# Fitting a nanobody to ferrous iron transport protein A

Let's begin with a methionine. It sits on a strand of our target, ferrous iron transport protein A from Chloroflexota, and the first two binding loops of our starting nanobody gather around it. Every structure here is modeled, and every effect on binding is a prediction rather than a measurement.

The target: MQQVVPREVADGSEQPQQSLTDLRPGACGRVTHIAAACQGSERRRLMDLGIVPGTLITVEMRSPAGNPTAYRVRGALIALRQEQARFVGVVALQEGAYNE

The starting nanobody: EVQLVESGGGLVQPGGSLRLSCAASDYTISSAIVGWYRQAPGKGREFVAAINYGGGTRYADSVKGRFTISRDNSKNTVYLQMNSLRAEDTAVYYCAAVFLEGDNEAYWGQGTQVTVSS

The predicted pose of the binder on its target:
């Protein structure tokens, strides 16, 4: 498979797959997929915001109820509601791995 | 249309203080998550601090204990109090806001320059 490893590397970024809504403020994850249940225009909207496999997303700040939450995606600051963000699968990264 | 205007930047000596303001028009800031970001010459834009509409705050490690973000809803303004300033705090500071019922993308101000030098 991937020997992945070396690069992936990344130093100990071995978190299991999660939903974007599972990440806490300050955390970063790499998008793995958009859930199949999210289809049509909603799926396209997420992709238009830059949320596609391989993209890094950082959780900038939650609202008090978690809805919406501000995320940083490719340098843009994006608000998502929980019903949108729950469709985004990620693997969490350790601090430092999202420094690009 | 929402406009965000930063002010309060300037030239200050190391160890000094400044208070930045981010004033909003056309939307009440009380329904926003507001953040401060900064960009030094030759570097990318970095997170500094954020406040949500319930008063929760978050700070970058490099400023924790020196900077305080706050909001005054009666003035529709968010502040960044910057104390114990250092040369490495020199940057253009931007505020950004995302609103509870707004679009997915944030609104950004034009920035205010902070220069810390002897």

We number each chain sequentially, without an antibody scheme. That methionine is Met61, and the nanobody's Ile33, Ala50 and Asn52 lie against it. Beside it, the target's Glu60 forms a hydrogen bond with framework Tyr37 and a salt bridge with Arg58 of CDR2. CDR3 pairs backbone to backbone with the target strand carrying Leu77 and Ala79.

Each candidate makes one or two replacements in the best nanobody so far, which we call the working design.

## 1. N52Y

Asn52, in CDR2, rests against the target's Met61, Ser63 and Pro64 and hydrogen-bonds to the backbone of Arg62. With tyrosine here, the candidate ranks far worse. The model cannot place it with confidence, so we have no new contacts to read. Perhaps the ring is too large for the space.

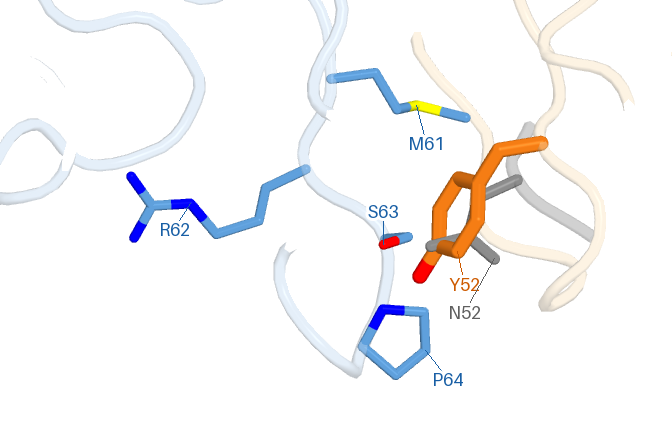
N52Y beside target Met61, Arg62, Ser63 and Pro64, with the old side chain gray, the new one orange and target residues blue. Dashes in these pictures mark polar contacts in a single prediction; the text follows the consensus of the predictions, so the two can differ.

## 2. I33V+V98W

Ile33 in CDR1 touches the target's Met61, Ser63 and Ala70, while Val98 in CDR3 meets its Leu77 and Ala79. We shrink the first and enlarge the second, and predicted binding is far weaker. No reliable complex emerges. Tryptophan may crowd the strand, but either replacement could be responsible.

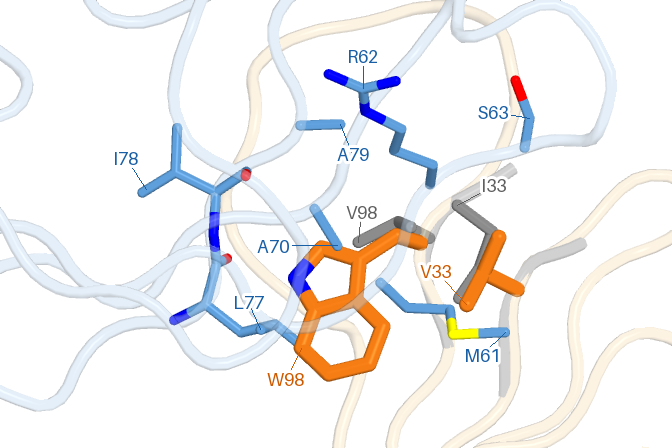
I33V+V98W laid onto the earlier pose, with target Met61, Arg62, Ser63, Ala70, Leu77, Ile78 and Ala79.

## 3. L100D

Leu100, in CDR3, leans on Pro68 in a target loop. Aspartate in its place makes the nanobody far more likely to bind, by the model. Asp100 keeps the proline contact and adds a salt bridge to the target's Arg81, a pairing of opposite charges that probably explains the gain. Elsewhere, the nanobody's Ile33 trades target Ser63 for Thr69, and its Trp108 reaches target Leu77. We carry L100D forward.

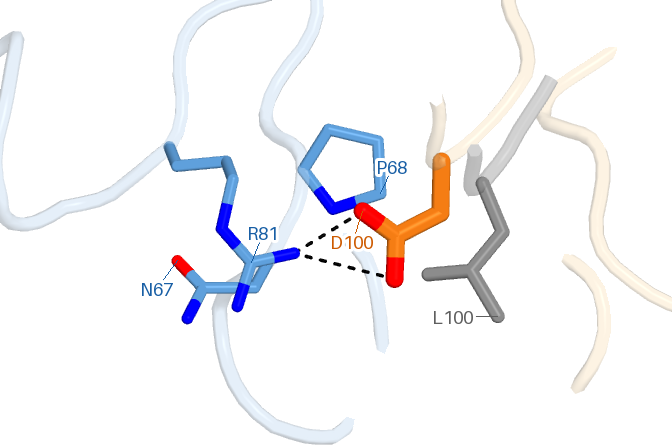
L100D with target Asn67, Pro68 and Arg81.

## 4. N52D

Back in CDR2, Asn52 lies along the target's Met61 to Pro64 stretch, and aspartate offers nearly the same shape with a negative charge. Predicted binding is far weaker. Asp52 retains only the Met61 contact, and the bond to the Arg62 backbone disappears. An amide can donate a hydrogen bond and a carboxylate cannot, which is a likely reason.

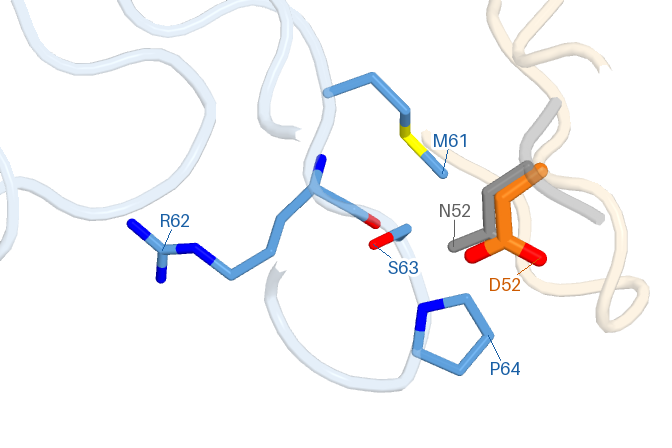
N52D with target Met61, Arg62, Ser63 and Pro64.

## 5. E101T

Glu101 in CDR3 has no lasting contact with the target. Replace it with threonine and the candidate ranks about the same. Threonine finds no partner either, and the nanobody's Asn52 slips off target Ser63 at no evident cost. The working design keeps Glu101.

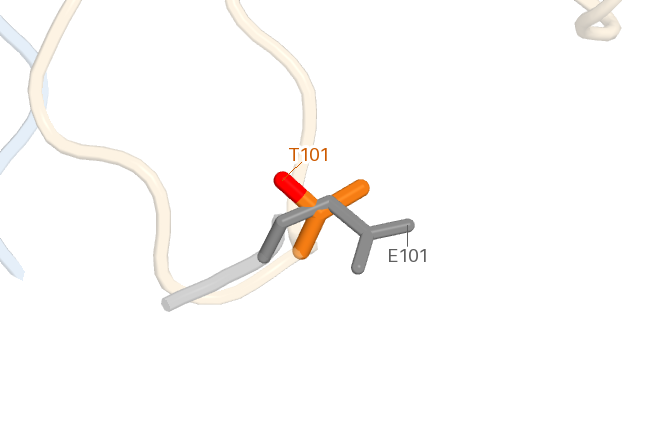
E101T, with no target residue near enough to draw.

## 6. A106F

Ala106, late in CDR3, nestles against the target's Leu77, and their backbones share a hydrogen bond. With phenylalanine, the model finds binding far less likely and settles on no dependable arrangement. Paired backbones sit close together, so there may be room for a methyl group but none for a ring.

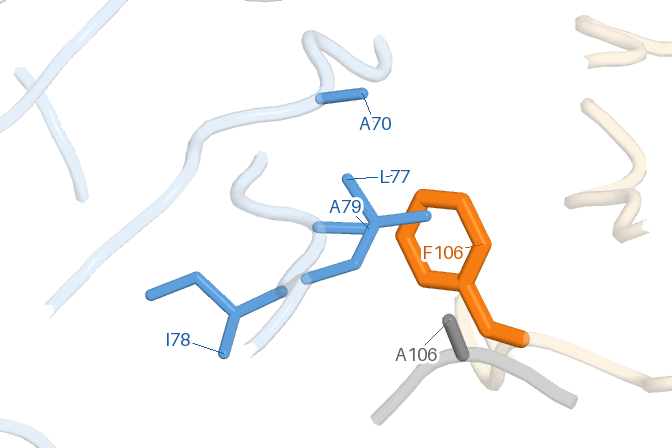
A106F with target Ala70, Leu77, Ile78 and Ala79.

## 7. D100Y+A106W

Now two aromatic residues enter CDR3. They replace Asp100, which engages target Pro68 and Arg81, and Ala106, the partner of target Leu77. This candidate ranks far worse, and its placement is uncertain. Removing the charge and adding bulk beside the strand are both plausible causes, which this pair cannot separate.

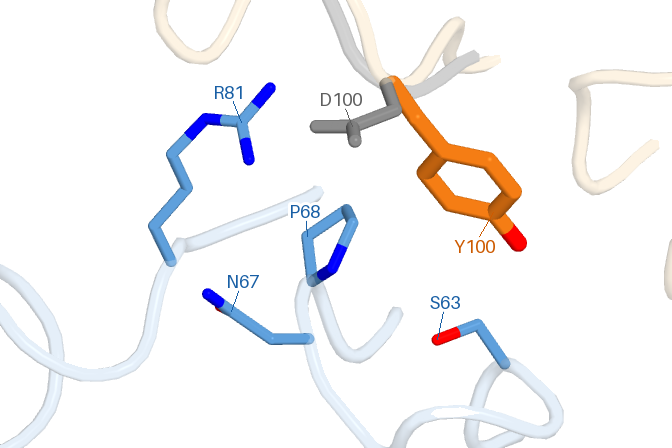
D100Y with target Ser63, Asn67, Pro68 and Arg81.

## 8. N52D+G56Q

Both replacements fall in CDR2, where Asn52 bonds to the target's Arg62 backbone and Gly56 just grazes its Met61. Predicted binding comes out far weaker. Gln56 adds no real contact. Asp52 this time stays against target Met61, Ser63 and Pro64, yet still lacks the hydrogen bond, suggesting that packing alone is insufficient. The nanobody's Ile33, Tyr53 and Trp108 also lose contacts, so the damage may be shared.

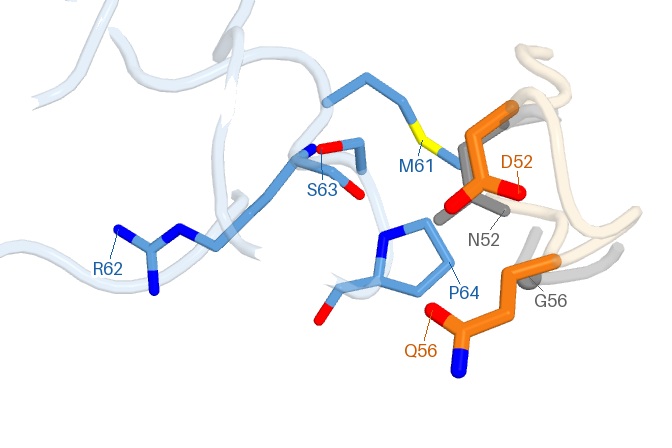
N52D+G56Q with target Met61, Arg62, Ser63 and Pro64.

## 9. I51V+A106N

Ile51 in CDR2 only brushes target Met61, whereas Ala106 in CDR3 holds target Leu77. With valine and asparagine, the candidate is far less likely to bind, by the model. Val51 remains marginal, but Asn106 loses its hold, and the nanobody's Asn104 loses its backbone pairing with target Ala79. CDR3 appears to peel from the strand. That points toward A106N, although we never see it alone.

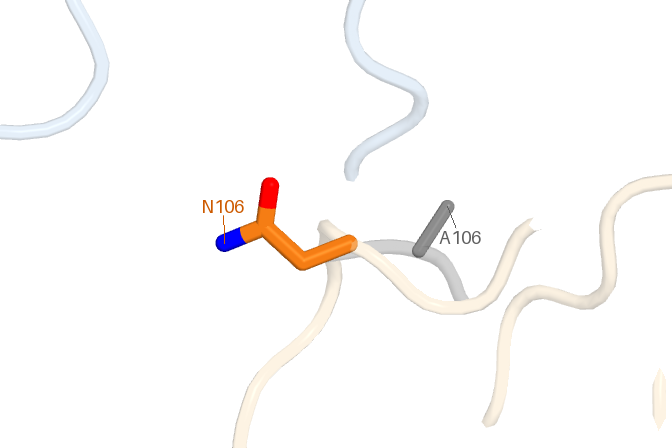
A106N, with the old binder laid onto the new pose and no target residue near enough to draw.

## 10. N52S

What about serine in place of Asn52, the CDR2 residue spanning target Met61 to Pro64? It ranks far worse. Ser52 only skims that stretch and makes no bond to the Arg62 backbone. Serine can donate a hydrogen bond, but it is probably too short to reach.

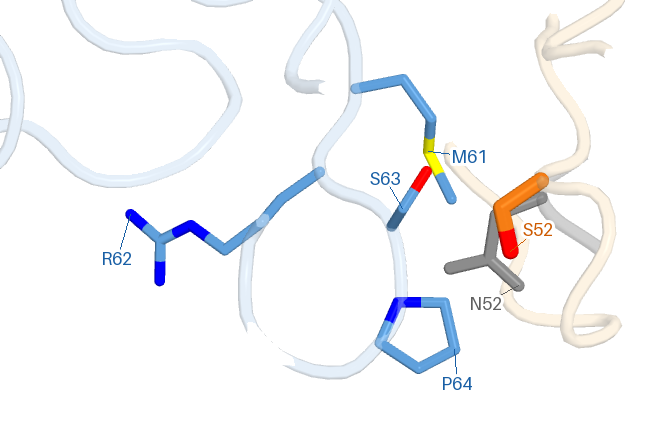
N52S with target Met61, Arg62, Ser63 and Pro64.

## 11. A106W

Here tryptophan alone replaces Ala106, the backbone partner of target Leu77. Predicted binding is far weaker, with no trustworthy complex to inspect. So this replacement is harmful even with Asp100 intact. Taken with phenylalanine and asparagine, it suggests a tight size limit.

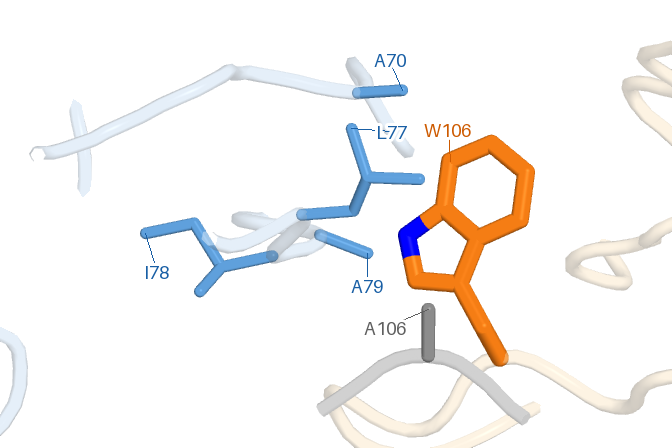
A106W with target Ala70, Leu77, Ile78 and Ala79.

## 12. Y53D

In the working design, Tyr53 of CDR2 lies against the target loop at Ser63 and Pro64. We swap in aspartate, and the candidate ranks better. The ring's packing is gone, and Asp53 makes a hydrogen bond to Ser63. A compact acceptor seems to suit that serine better than a broad aromatic surface does. Y53D joins L100D in the working design.

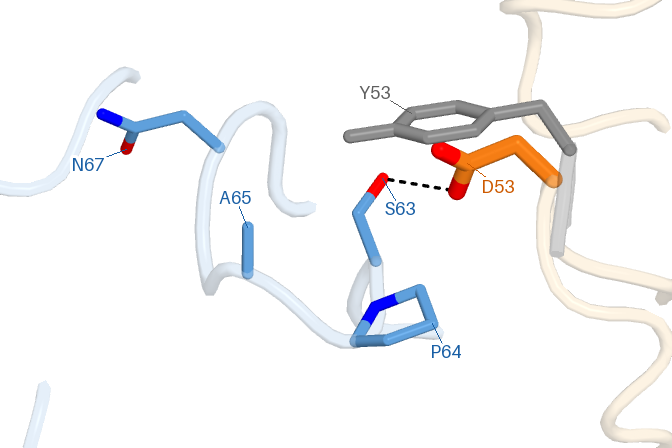
Y53D with target Ser63, Pro64, Ala65 and Asn67.

## 13. G102K+N104W

In CDR3, Gly102 has no persistent partner. Asn104 hydrogen-bonds to the target's Arg45, touches its Leu49, and bonds to its Ala79 backbone through both main chain and side chain. With lysine and tryptophan, predicted binding is stronger.

Trp104 gives up the side-chain hydrogen bonds but keeps the backbone pairing. Its ring spreads across the target's helical residues Glu42, Arg45, Leu46, Leu49 and Gln84, along with Leu80 on the strand. The nanobody's Glu101 now forms a salt bridge with target Arg81, and its Glu105 meets target Leu49, while Asp100 leaves target Asn67. Covering those leucines is the likeliest benefit, since Lys102 finds no steady partner, but neither replacement is tested alone. We keep both.

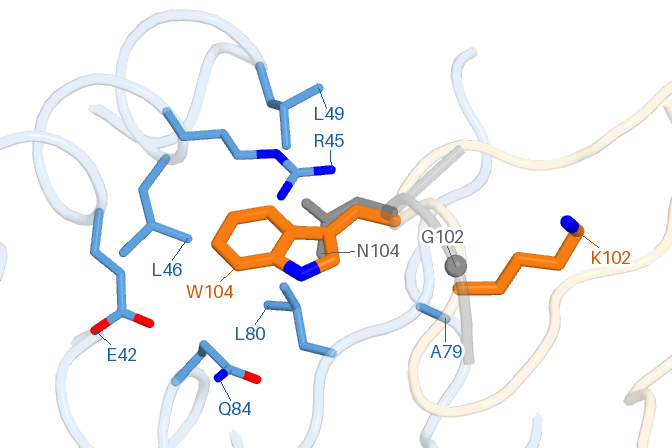
G102K+N104W with target Glu42, Arg45, Leu46, Leu49, Ala79, Leu80 and Gln84.

## 14. D100L

Asp100 now touches target Pro68 and Arg81, with a salt bridge to the latter. Restore the original leucine, and the model makes binding less likely. Leu100 contacts target Asn67, Pro68 and Arg81 but cannot pair with the charge, and the neighboring Glu101 also lets go of the arginine. Nonpolar contact apparently cannot make up the difference, so Asp100 stays.

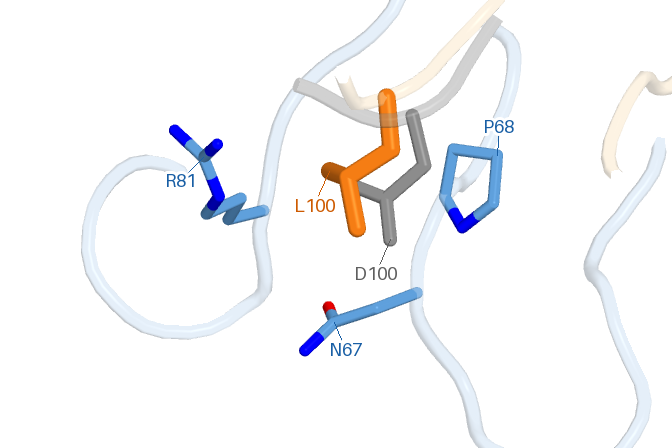
D100L with target Asn67, Pro68 and Arg81.

## 15. D53E+D100S

This candidate lengthens Asp53, which bonds to target Ser63, and puts serine in place of Asp100, the partner of target Arg81. It ranks worse. Glu53 preserves the hydrogen bond and adds packing against target Ser63 and Pro64. Ser100 keeps target Pro68 but loses the arginine, and the nanobody's Ile33, Asn52 and Glu101 shed some packing. The missing salt bridge would fit what leucine shows, though Glu53 may contribute.

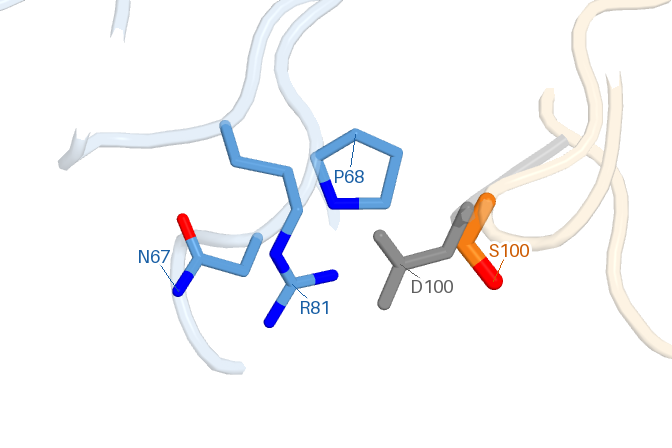
D100S with target Asn67, Pro68 and Arg81.

## 16. E101Q

Glu101 in CDR3 lies against target Arg81 and forms its own salt bridge there. Glutamine keeps the shape without the charge, and predicted binding is essentially unchanged. Gln101 still touches the arginine, but the bridge is gone. With Asp100 present, a second acid seems to add little. The working design stays as it is.

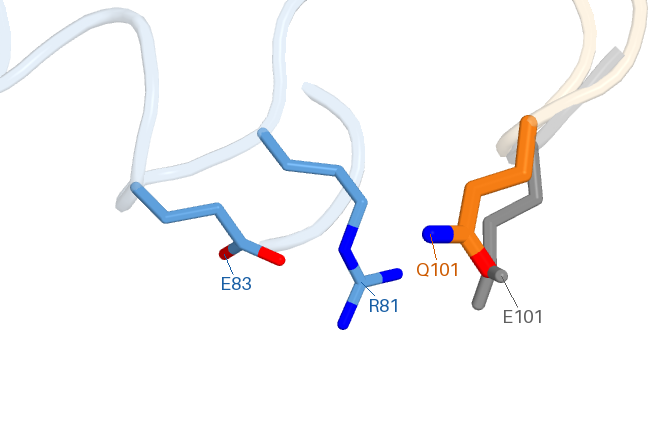
E101Q with target Arg81 and Glu83.

## 17. D53R+T57A

In CDR2, we reverse the charge of Asp53, the partner of target Ser63, and trim Thr57, which is only faintly in touch with target Met61. By the model, binding becomes far less likely. Arg53 lies on target Ser63 and Pro64 without the hydrogen bond, Ala57 stays peripheral, and framework Phe47 loses target Glu60. Losing the acceptor may matter, or threonine may help CDR2 hold its shape.

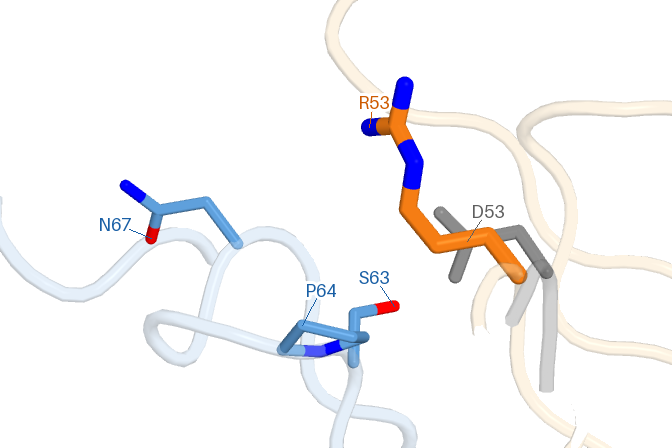
D53R with target Ser63, Pro64 and Asn67.

## 18. G56Y+F99A

Gly56 in CDR2 grazes target Met61, and Phe99 in CDR3 brushes target Pro68 and Ala79. One gains a ring, the other loses one, and the candidate ranks far worse. Both new residues remain at the fringe, so their own contacts do not explain it. However, the nanobody's Ile33 and Asp100 come away from target Pro68, and Asp100 loses packing against target Arg81. The replacements may alter the shape of the loops.

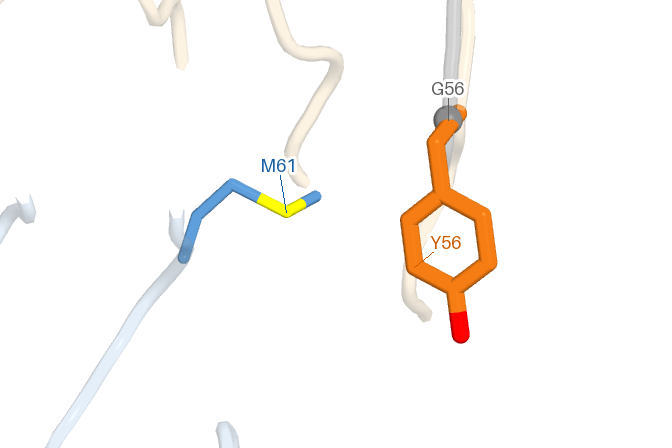
G56Y with target Met61.

## What this target wants

The best design carries Y53D+L100D+G102K+N104W. It ranks far better than the start, and its interface is predicted with confidence.

Its sequence: EVQLVESGGGLVQPGGSLRLSCAASDYTISSAIVGWYRQAPGKGREFVAAINDGGGTRYADSVKGRFTISRDNSKNTVYLQMNSLRAEDTAVYYCAAVFDEKDWEAYWGQGTQVTVSS

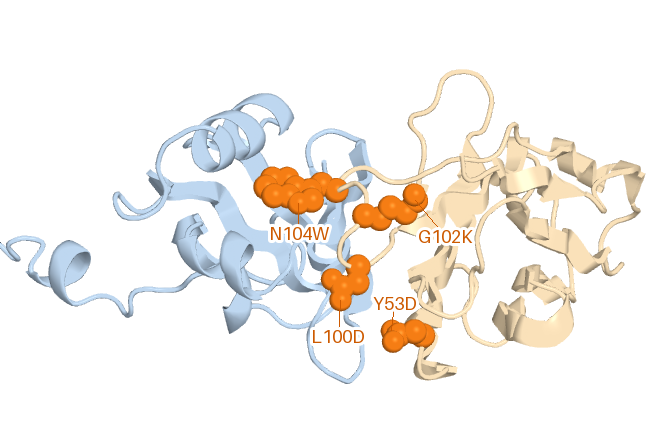
The whole final complex, with the target pale blue, the binder pale orange and side chains that differ from the start as orange spheres.

Let's return to the methionine. Around the target's Met61 and the loop after it, the predictions favor asparagine at nanobody position 52, apparently for both its reach and its ability to donate a hydrogen bond. At position 53 they favor a short acceptor, aspartate, facing target Ser63. The nanobody's Ile33 and Ala50 cover the methionine, and its Tyr37, Phe47 and Arg58 surround target Glu60, though none of these is tested individually.

In CDR3, the predictions favor backbone pairing with target Leu77 and Ala79, with a small alanine at 106 and Val98 alongside. They favor aspartate at 100, opposite target Arg81, while the charge at 101 looks optional. Bulk finds its place at 104, where tryptophan, introduced together with Lys102, covers the target's leucine-rich patch.

What they disfavor is a larger side chain at 106, an uncharged one at 100, and tyrosine, aspartate or serine at 52. They also counsel care at fringe positions such as 56 and 99, which may support the loops while hardly meeting the target.